# Designing a minibinder against SecB

A methionine sits midway along a strand of SecB, the bacterial chaperone that keeps proteins unfolded for export. That strand, a nearby loop and a helical patch make up the site for an 88-residue minibinder.

Target sequence: MTDEKLQRAINHLAISDVYLVASEARHGEEFNPKAAHALEGLKVQTMHLARRSEILETDKPDRYLLRIVLGFGVRWISESEVGKDAPQIRAFVEADYVAEYLMDERLEQDAIDAFALQNASYHVWPYWREYLMSQCERLRMPRLILPTKQFPDNQKQ

Starting binder: GEIREVDLDDAELEEYAKEILEELIEEIEEDPEATFTGAFFRFASEEARESFDFYLQDEVRKNPNAEVAHWLNGDGTLLVKIYVDKGQ

Here is the predicted structure of the unmutated complex.
Amino acid sequence: MTDEKLQRAINHLAISDVYLVASEARHGEEFNPKAAHALEGLKVQTMHLARRSEILETDKPDRYLLRIVLGFGVRWISESEVGKDAPQIRAFVEADYVAEYLMDERLEQDAIDAFALQNASYHVWPYWREYLMSQCERLRMPRLILPTKQFPDNQKQ
Amino acid sequence: GEIREVDLDDAELEEYAKEILEELIEEIEEDPEATFTGAFFRFASEEARESFDFYLQDEVRKNPNAEVAHWLNGDGTLLVKIYVDKGQ
């Protein structure tokens, strides 16, 4: 059921672009990574969110452009605060990317949502992975090397 | 916070995500000053966690006054925070 909605979207979408829309990278209030022991005991939390999607019509009938906006984030918190739902943030990196797809028939919203939440992140992941590494260096935070992502095998239907 | 241990199949995870959203929104609405709340979860597998996350995000999109943030810890626990706009 979810797999069939996803497979339908996979069959009708072709990646055409990936680009950054917005980002923020900063230290939290009163955090100084150069202070003695400042980086000791930090834990990393990660975030991924499909924010929205939009279908744009093209000048050709039955040819559409699908824009999916994806949010990614990393934040550093103290190990002692890992169990809190509102921890003090020592630093963070967040970025919104767009993945654009050529769409050869108008898909239902539920197929688009399945694809946005499950597949689009794999297309953006290398861009986010590189961006995060760059921002860690600029912020003088410990280097984070995210694992590569591989798509699950999809069975032919 | 308390970690909720979840061992459910995919159909059960879809229903559970709906129940969790309703529960967390009710918790927020019971306190007139609250605009968010959170809960911690651990799933039987990464696939189950991803399915739950998918269903929860899908349910939140149907509610124009709610947003979800989720944060994955290194030990595999998922923090889910729901925000509700209590404007006019």
């Amino acid at each position: 059921m979810t797999d069939e909605k996803l497979q339908r979207a996979i069959n009708h979408l072709a990646i055409s672009d990936v680009y950054l829309v917005a980002s923020e990278a900063r230290h939290g209030e009163e955090f100084n990574p150069k202070a003695a022991h400042a980086l000791e005991g930090l834990k990393v939390q990660t975030m991924h969110l499909a924010r929205r999607s939009e279908i744009l019509e093209t000048d050709k009938p039955d040819r559409y452009l699908l824009r999916i906006v994806l949010g990614f984030g990393v934040r550093w918190i103290s190990e002692s605060e890992v169990g809190k739902d509102a921890p003090q943030i020592r630093a963070f990196v967040e970025a919104d990317y767009v993945a654009e797809y050529l769409m050869d028939e108008r898909l239902e919203q539920d197929a688009i949502d399945a694809f946005a939440l499950q597949n689009a992140s794999y297309h953006v992941w290398p861009y986010w992975r590189e961006y995060l590494m760059s921002q860690c260096e600029r912020l003088r935070m410990p280097r984070l090397i995210l694992p590569t992502k591989q798509f699950p095998d999809n069975q032919k239907q | 916070g308390e970690i909720r241990e979840v061992d459910l199949d995919d159909a059960e995870l879809e229903e559970y995500a709906k129940e969790i959203l309703e529960e967390l929104i009710e918790e927020i609405e019971e306190d007139p000053e609250a605009t968010f709340t959170g809960a911690f979860f651990r799933f039987a597998s990464e696939e189950a966690r991803e399915s739950f996350d998918f269903y929860l995000q899908d349910e939140v999109r149907k509610n124009p006054n709610a947003e979800v943030a989720h944060w994955l810890n290194g030990d595999g626990t998922l923090l889910v925070k729901i925000y509700v706009d209590k404007g006019q």

All structures and binding outcomes here are computational estimates, and none has been measured. Each trial mutates the template, meaning the best binder so far.

## 1. Phenylalanine 40 to leucine, glutamine 57 to leucine

Problem: Binder Phe40 rests on SecB's loop from Gly83 to Asp85. Binder Gln57, on a helix, touches SecB's Leu49 and Leu117 and hydrogen-bonds to its Ala50 backbone. Are two leucines predicted to strengthen or weaken binding?

Solution: They are predicted to weaken it, so the template stays. No reliable complex emerges, and the two effects cannot be separated.

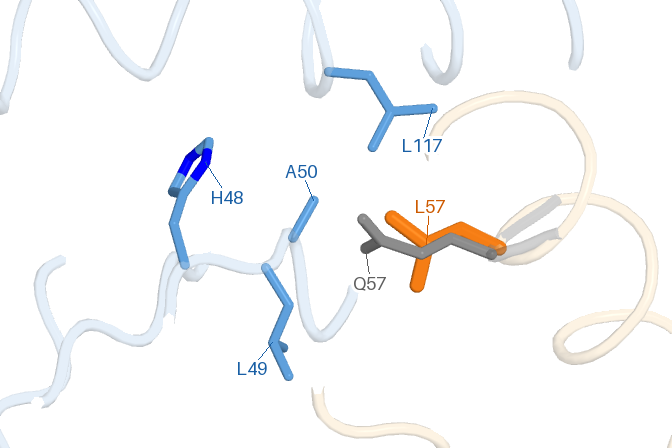
Glutamine 57 to leucine, with the old side chain gray, the new one orange, and SecB's Leu49, Ala50 and Leu117 blue. Each close-up shows one of several predicted models, with close polar atoms joined by dashes; only those that persist from model to model count as bonds in the text.

## 2. Glycine 74 to glutamate

Problem: Gly74, in a binder loop, only grazes SecB's Val44. At a best estimate, does glutamate strengthen, weaken or preserve binding?

Solution: It strengthens binding, by this estimate, and joins the template. Glu74 lies against SecB's Lys43 and Val44, forming a salt bridge with the lysine and a hydrogen bond to the valine's backbone. These gains probably outweigh losses elsewhere, including the hydrogen bond from binder Gln57.

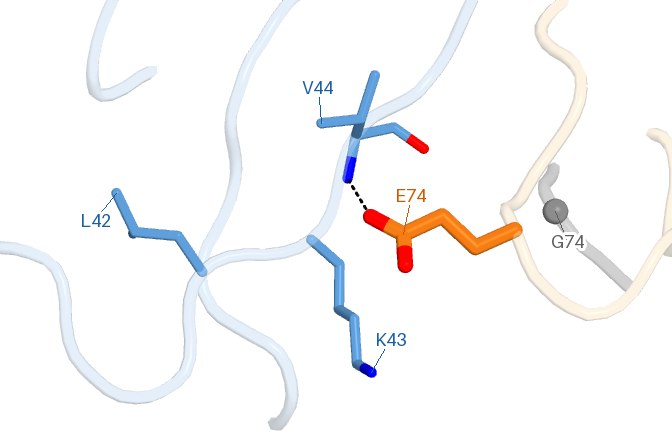
Glycine 74 to glutamate beside SecB's Leu42, Lys43 and Val44.

## 3. Glutamate 74 to leucine

Problem: Binder Glu74 engages SecB's Lys43 and Val44. Is there reason to worry that leucine might wreck binding?

Solution: Yes, binding is predicted to worsen greatly, and Glu74 stays. The variant has no convincing placement. Leucine offers similar bulk without charge or side-chain hydrogen bonding, which suggests that polar chemistry matters here.

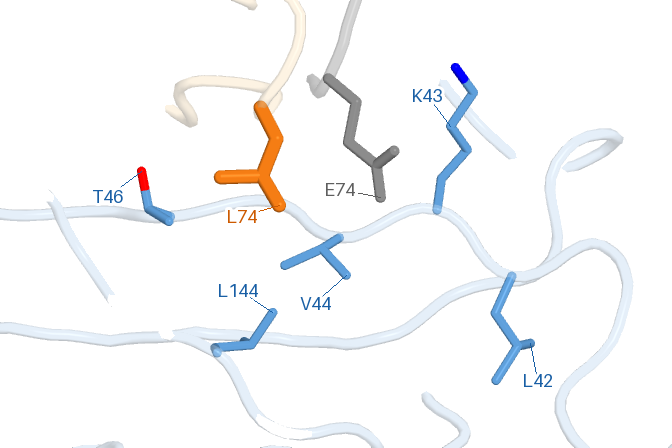
Glutamate 74 to leucine near SecB's Lys43, Val44 and Thr46.

## 4. Phenylalanine 40 to arginine

Problem: From the binder's second strand, Phe40 now covers SecB's Gly83 and Lys84. Could arginine boost affinity?

Solution: No, predicted binding falls sharply, and the template is unchanged. Arg40 reaches only SecB's Gly83, and binder Leu79 loses touch with SecB's Asp85. A flexible, positive side chain may be a poor substitute for a ring beside a lysine.

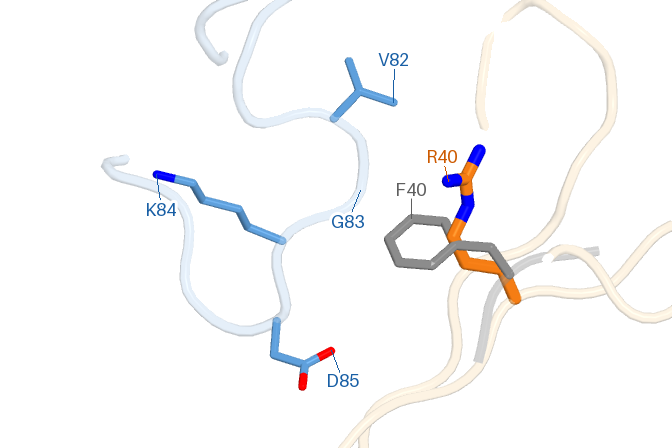
Phenylalanine 40 to arginine beside SecB's Val82 to Asp85.

## 5. Tryptophan 71 to isoleucine

Problem: Trp71, on the binder's third strand, spans two SecB strands, touching Gln45, Thr46 and Met47 on one and Gly73, Val74 and Arg75 on the other. Is isoleucine predicted to strengthen or weaken binding?

Solution: It is predicted to weaken it severely, so Trp71 remains. No dependable bound arrangement is found. A small, branched side chain probably cannot cover the surface that the broad indole ring does.

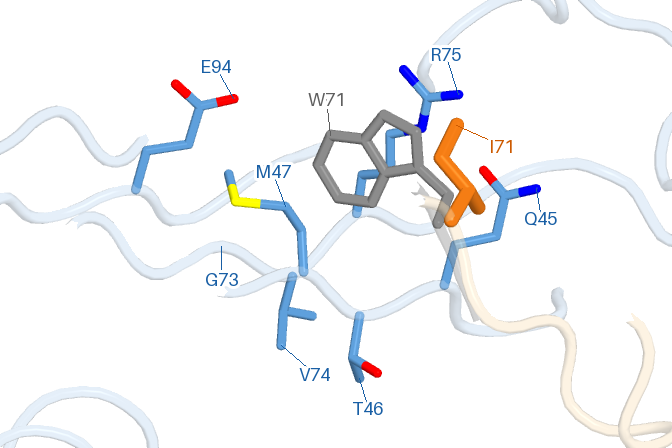
Tryptophan 71 to isoleucine, overlaid on the earlier design's pose, with SecB's Gln45, Met47 and Arg75.

## 6. Phenylalanine 40 to asparagine

Problem: The ring of binder Phe40 meets SecB's Gly83 and Lys84. Is asparagine estimated to strengthen, weaken or preserve binding?

Solution: It weakens binding, by this estimate, and is set aside. Asn40 merely brushes SecB's Gly83, and binder Leu79 again parts from SecB's Asp85. The short amide seems unable to support this loop.

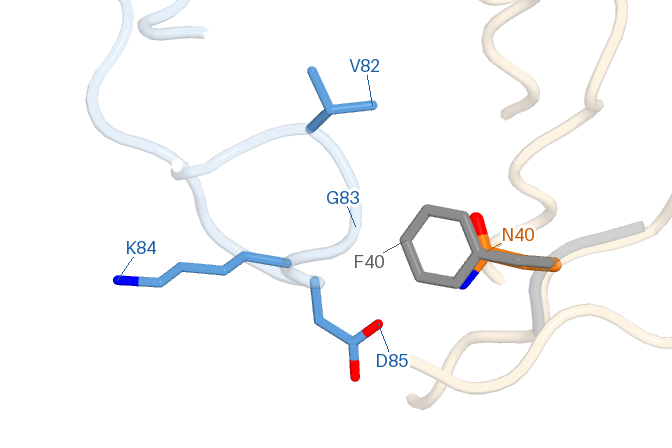
Phenylalanine 40 to asparagine near SecB's Gly83, Lys84 and Asp85.

## 7. Phenylalanine 40 to leucine

Problem: Leucine keeps the hydrophobic character of binder Phe40, which leans on SecB's Gly83 and Lys84. Should the swap raise concern about binding?

Solution: Yes, binding is predicted to worsen, and Phe40 stays. Leu40 makes no lasting target contact, and binder Leu79 loses SecB's Asp85. Together with arginine and asparagine, this suggests that the loop needs the ring's reach and flat face.

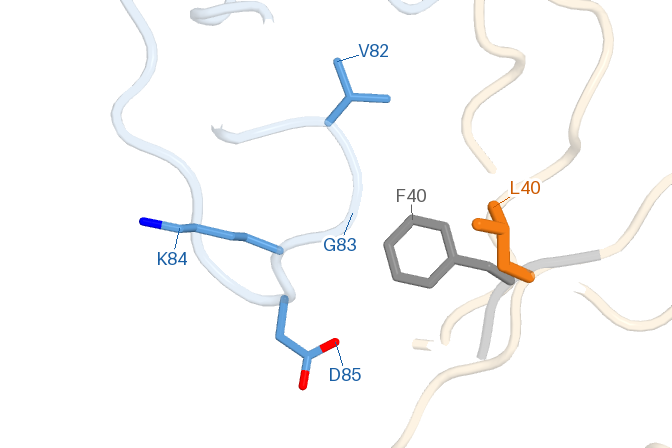
Phenylalanine 40 to leucine beside SecB's Val82 to Asp85.

## 8. Asparagine 73 to histidine

Problem: Asn73, on the binder's third strand, hydrogen-bonds to SecB's Gln45. Could histidine boost affinity?

Solution: No, it is expected to reduce binding greatly, and the template stands. The complex cannot be modelled with confidence. Histidine can form hydrogen bonds too, but its larger ring may put the donor and acceptor in unsuitable places.

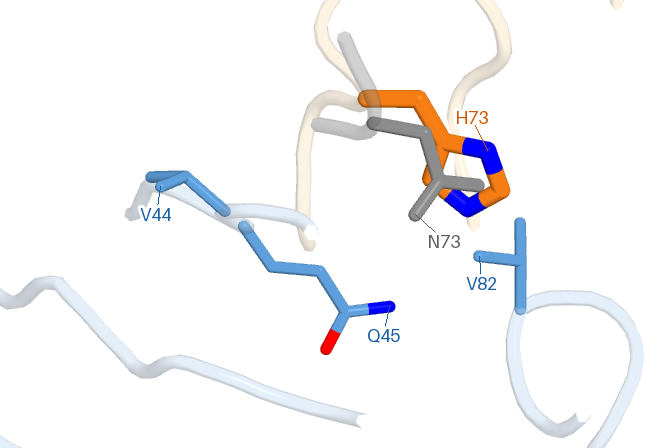
Asparagine 73 to histidine, overlaid on the earlier design's pose, with SecB's Val44, Gln45 and Val82.

## 9. Phenylalanine 54 to tryptophan, leucine 79 to arginine

Problem: Phe54, on the binder's second helix, contacts SecB's Thr2, Leu117 and Gln118. Leu79, on the binder's fourth strand, touches SecB's Asp85. Is this pair of mutations predicted to strengthen or weaken binding?

Solution: It is predicted to weaken it greatly, and neither is kept. With no trustworthy structure, the cause is unclear: tryptophan may crowd the helical patch, or arginine may disturb the loop despite the nearby negative charge.

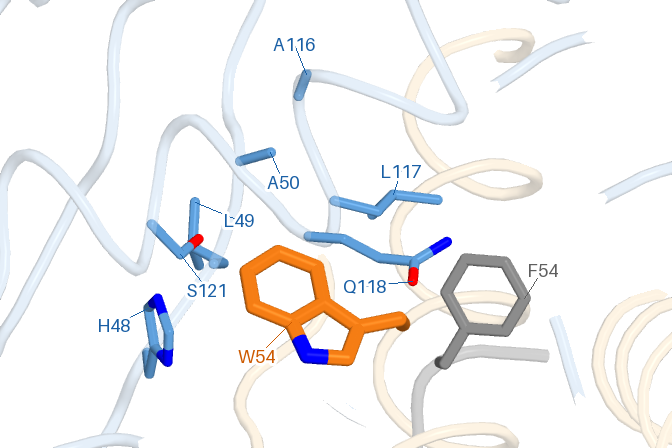
Phenylalanine 54 to tryptophan near SecB's Leu49, Leu117 and Gln118.

## 10. Glutamine 57 to phenylalanine, arginine 61 to tryptophan

Problem: Binder Gln57 touches SecB's Leu49 and Leu117. One helical turn along, Arg61 contacts SecB's Leu117, hydrogen-bonds to its Ala50 backbone and forms a salt bridge with its Asp113. Would two aromatics strengthen, weaken or preserve binding?

Solution: They weaken it severely, by this estimate, and are dropped. The binder's position becomes uncertain. Losing the salt bridge and adding bulk are both plausible causes.

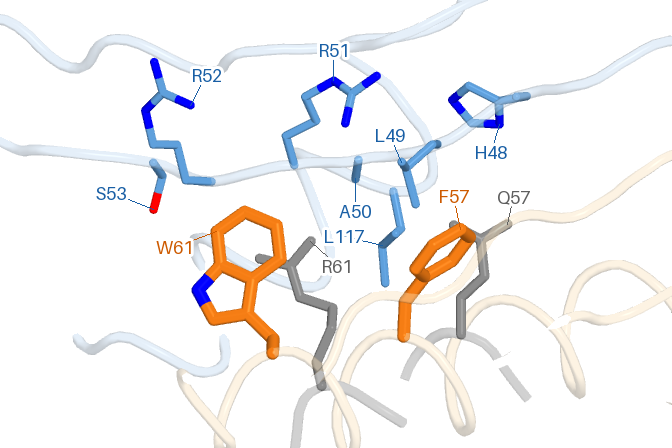
Glutamine 57 to phenylalanine and arginine 61 to tryptophan, with SecB's Leu49, Ala50, Arg52 and Leu117.

## 11. Histidine 70 to leucine

Problem: His70, on the binder's third strand, sits against SecB's Leu49. Is leucine a threat to binding?

Solution: No, it is predicted to enhance binding, and Leu70 enters the template. It touches the same target leucine, probably a better match for a nonpolar side chain. Elsewhere, binder Phe54 gains SecB's Ala114 and binder Gln57 regains its hydrogen bond to SecB's Ala50, although binder Asp58 comes near the like-charged target Asp113.

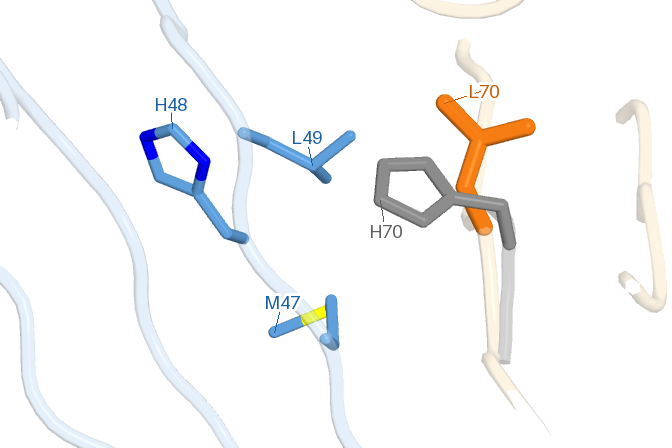
Histidine 70 to leucine beside SecB's Met47, His48 and Leu49.

## 12. Alanine 69 to glycine

Problem: Ala69, on the same binder strand, makes only glancing contact with SecB's Leu49. Could glycine boost affinity?

Solution: No, predicted binding stays about level, and the template keeps alanine. Gly69 has no persistent target contact, while binder Phe54 and Tyr55 pick up SecB's Met1. The methyl group apparently contributes little.

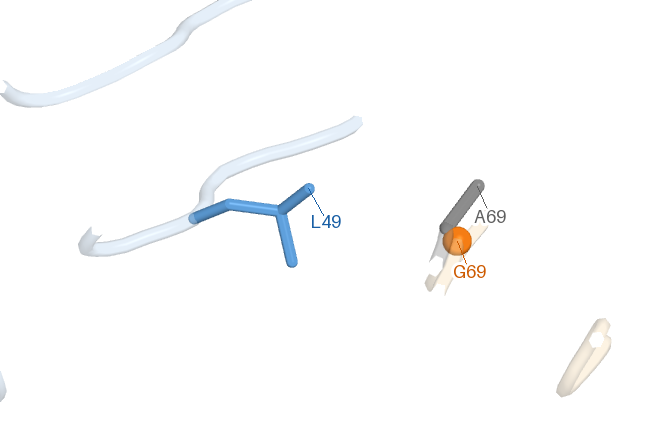
Alanine 69 to glycine near SecB's Leu49.

## 13. Glutamine 57 to tyrosine, leucine 79 to tyrosine

Problem: Binder Gln57 meets SecB's Leu49, Leu117 and Ala50 backbone, while binder Leu79 rests on SecB's Asp85. Are two tyrosines predicted to strengthen or weaken binding?

Solution: They are predicted to weaken it sharply, so the template holds. No credible complex is obtained. Either ring may be too bulky, and the glutamine's hydrogen bond may be missed.

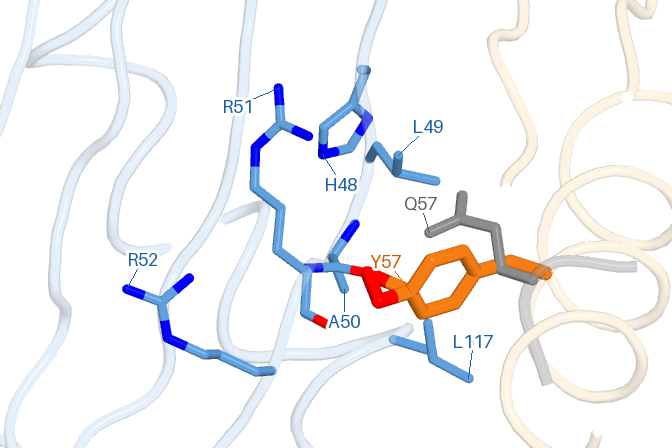
Glutamine 57 to tyrosine with SecB's Leu49, Ala50 and Leu117.

## 14. Arginine 61 to tryptophan, tryptophan 71 to tyrosine

Problem: Binder Arg61 engages SecB's Ala50 and Asp113, and binder Trp71 covers SecB's Gln45 to Met47, Val74 and Arg75. At a best estimate, do these mutations strengthen, weaken or preserve binding?

Solution: They weaken it greatly, by this estimate, and neither is retained. The bound arrangement is unresolved. The pair removes a charge and shrinks a ring, and either could be responsible.

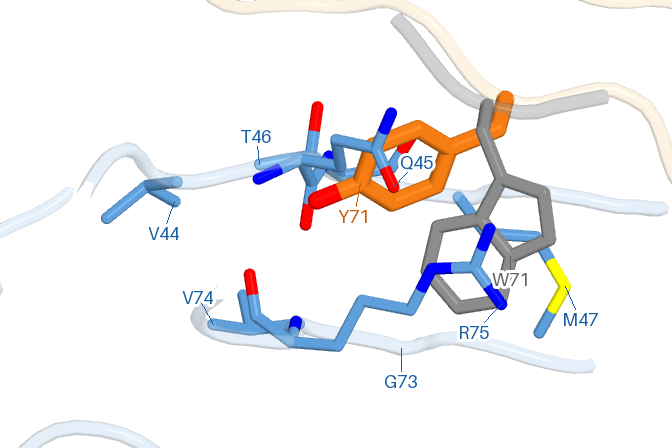
Tryptophan 71 to tyrosine, overlaid on the earlier design's pose, with SecB's Gln45, Met47 and Arg75.

## 15. Asparagine 73 to tyrosine

Problem: Binder Asn73 shares a hydrogen bond with SecB's Gln45. Is there cause to fear for binding with tyrosine here?

Solution: Yes, binding is predicted to be far worse, and Asn73 stays. As with histidine, the binder cannot be placed reliably, suggesting that a compact amide fits where rings do not.

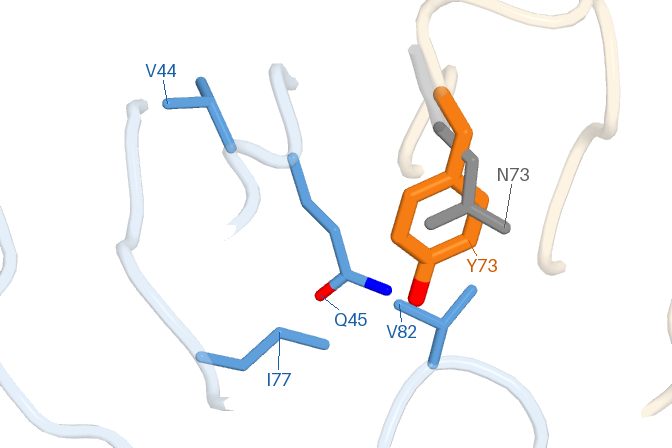
Asparagine 73 to tyrosine, overlaid on the earlier design's pose, with SecB's Gln45, Ile77 and Val82.

## 16. Tryptophan 71 to phenylalanine, leucine 72 to lysine

Problem: Binder Trp71 bridges the SecB strands bearing Met47 and Arg75, and binder Leu72 pairs backbone to backbone with SecB's Thr46. Could these mutations boost affinity?

Solution: No, predicted binding drops steeply, and the template is unchanged. Lys72 keeps the backbone hydrogen bond, but Phe71 loses SecB's Thr46 and Val74. The smaller ring is a plausible cause, though this trial does not isolate it.

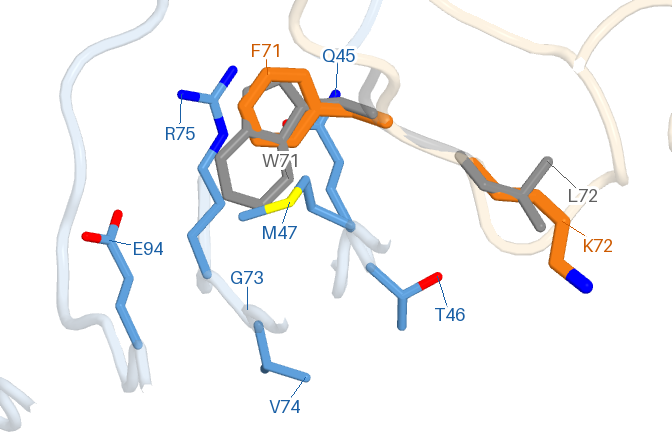
Tryptophan 71 to phenylalanine and leucine 72 to lysine, with SecB's Gln45, Thr46, Met47 and Arg75.

## 17. Tryptophan 71 to phenylalanine

Problem: Binder Trp71 touches SecB's Gln45, Thr46, Met47, Val74 and Arg75. Is phenylalanine alone predicted to strengthen or weaken binding?

Solution: It is predicted to weaken it greatly, so tryptophan stays. Contact with SecB's Thr46 and Val74 disappears again, this time without the lysine mutation. The site seems to need the full breadth of the indole.

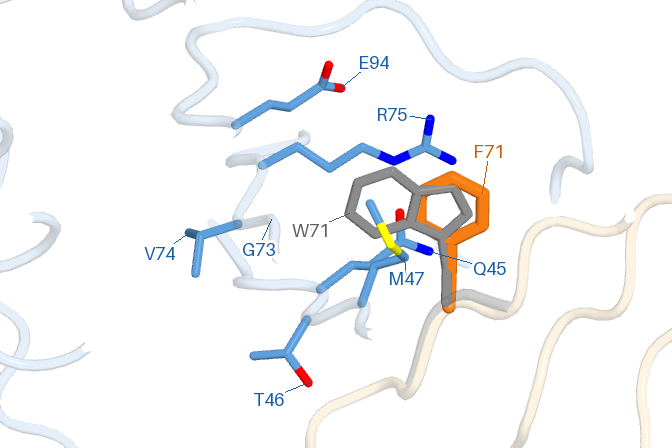
Tryptophan 71 to phenylalanine with SecB's Thr46, Met47, Val74 and Arg75.

## 18. Threonine 37 to arginine, aspartate 58 to arginine

Problem: Thr37, on the binder's second strand, scarcely reaches SecB's Asp85. Asp58, on the binder's second helix, lies near SecB's Asp113. Would two arginines strengthen, weaken or preserve binding?

Solution: They strengthen it, by this estimate, and both join the template. Arg37 has no stable target contact, while Arg58 settles on SecB's Leu117. Binder Arg61 gains contact with SecB's Arg52 and a hydrogen bond to its Ser53, though binder Gly38 loses one to SecB's Asp85. Relief of charge repulsion at position 58 is a likely contributor, but neither mutation is tested alone.

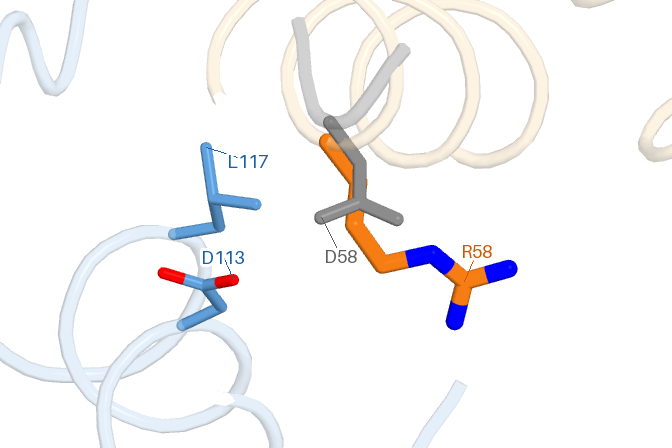
Aspartate 58 to arginine beside SecB's Asp113 and Leu117.

## What SecB wants from a binder

The best design comes from trial 18 and is predicted to bind far better than the start. It carries threonine 37 to arginine, aspartate 58 to arginine, histidine 70 to leucine and glycine 74 to glutamate.

Final binder: GEIREVDLDDAELEEYAKEILEELIEEIEEDPEATFRGAFFRFASEEARESFDFYLQREVRKNPNAEVALWLNEDGTLLVKIYVDKGQ

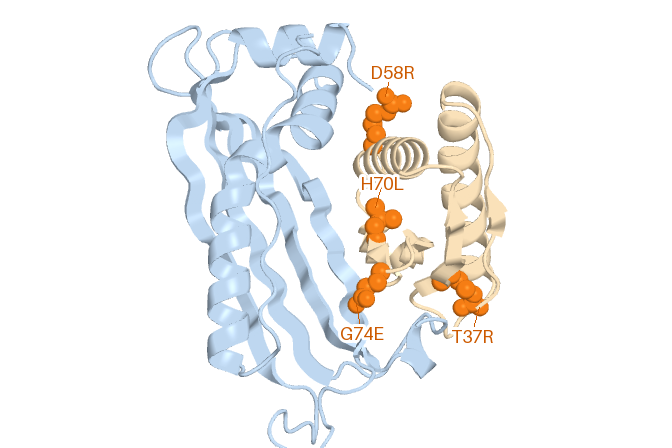
The final complex, with SecB pale blue, the binder pale orange and side chains that differ from the start as orange spheres.

The predictions favor a binder strand that pairs with SecB's Thr46 through the backbone at position 72. Around that pairing, they favor leucine at 70 against SecB's Leu49, tryptophan at 71 across the strands bearing Met47 and Arg75, and a small amide at 73 facing SecB's Gln45. Glutamate at 74 suits SecB's Lys43 and Val44, although the final model retains its packing and hydrogen bond without the salt bridge.

At SecB's loop from Gly83 to Asp85, the predictions favor the binder's aromatic Phe40, with Leu79 alongside. Near SecB's Asp113 and Leu117, they favor a binder helix bearing Phe54, Gln57, Arg58 and Arg61, which combines nonpolar packing, hydrogen bonds and positive charge. The evidence for these helix positions and for Leu79 is less certain, because they change only in pairs.

The predictions argue against smaller side chains at binder position 71, rings at 73, leucine at 74 and loss of the ring at 40. More tentatively, they discourage aromatics at 57 and 61 and a negative charge facing SecB's Asp113.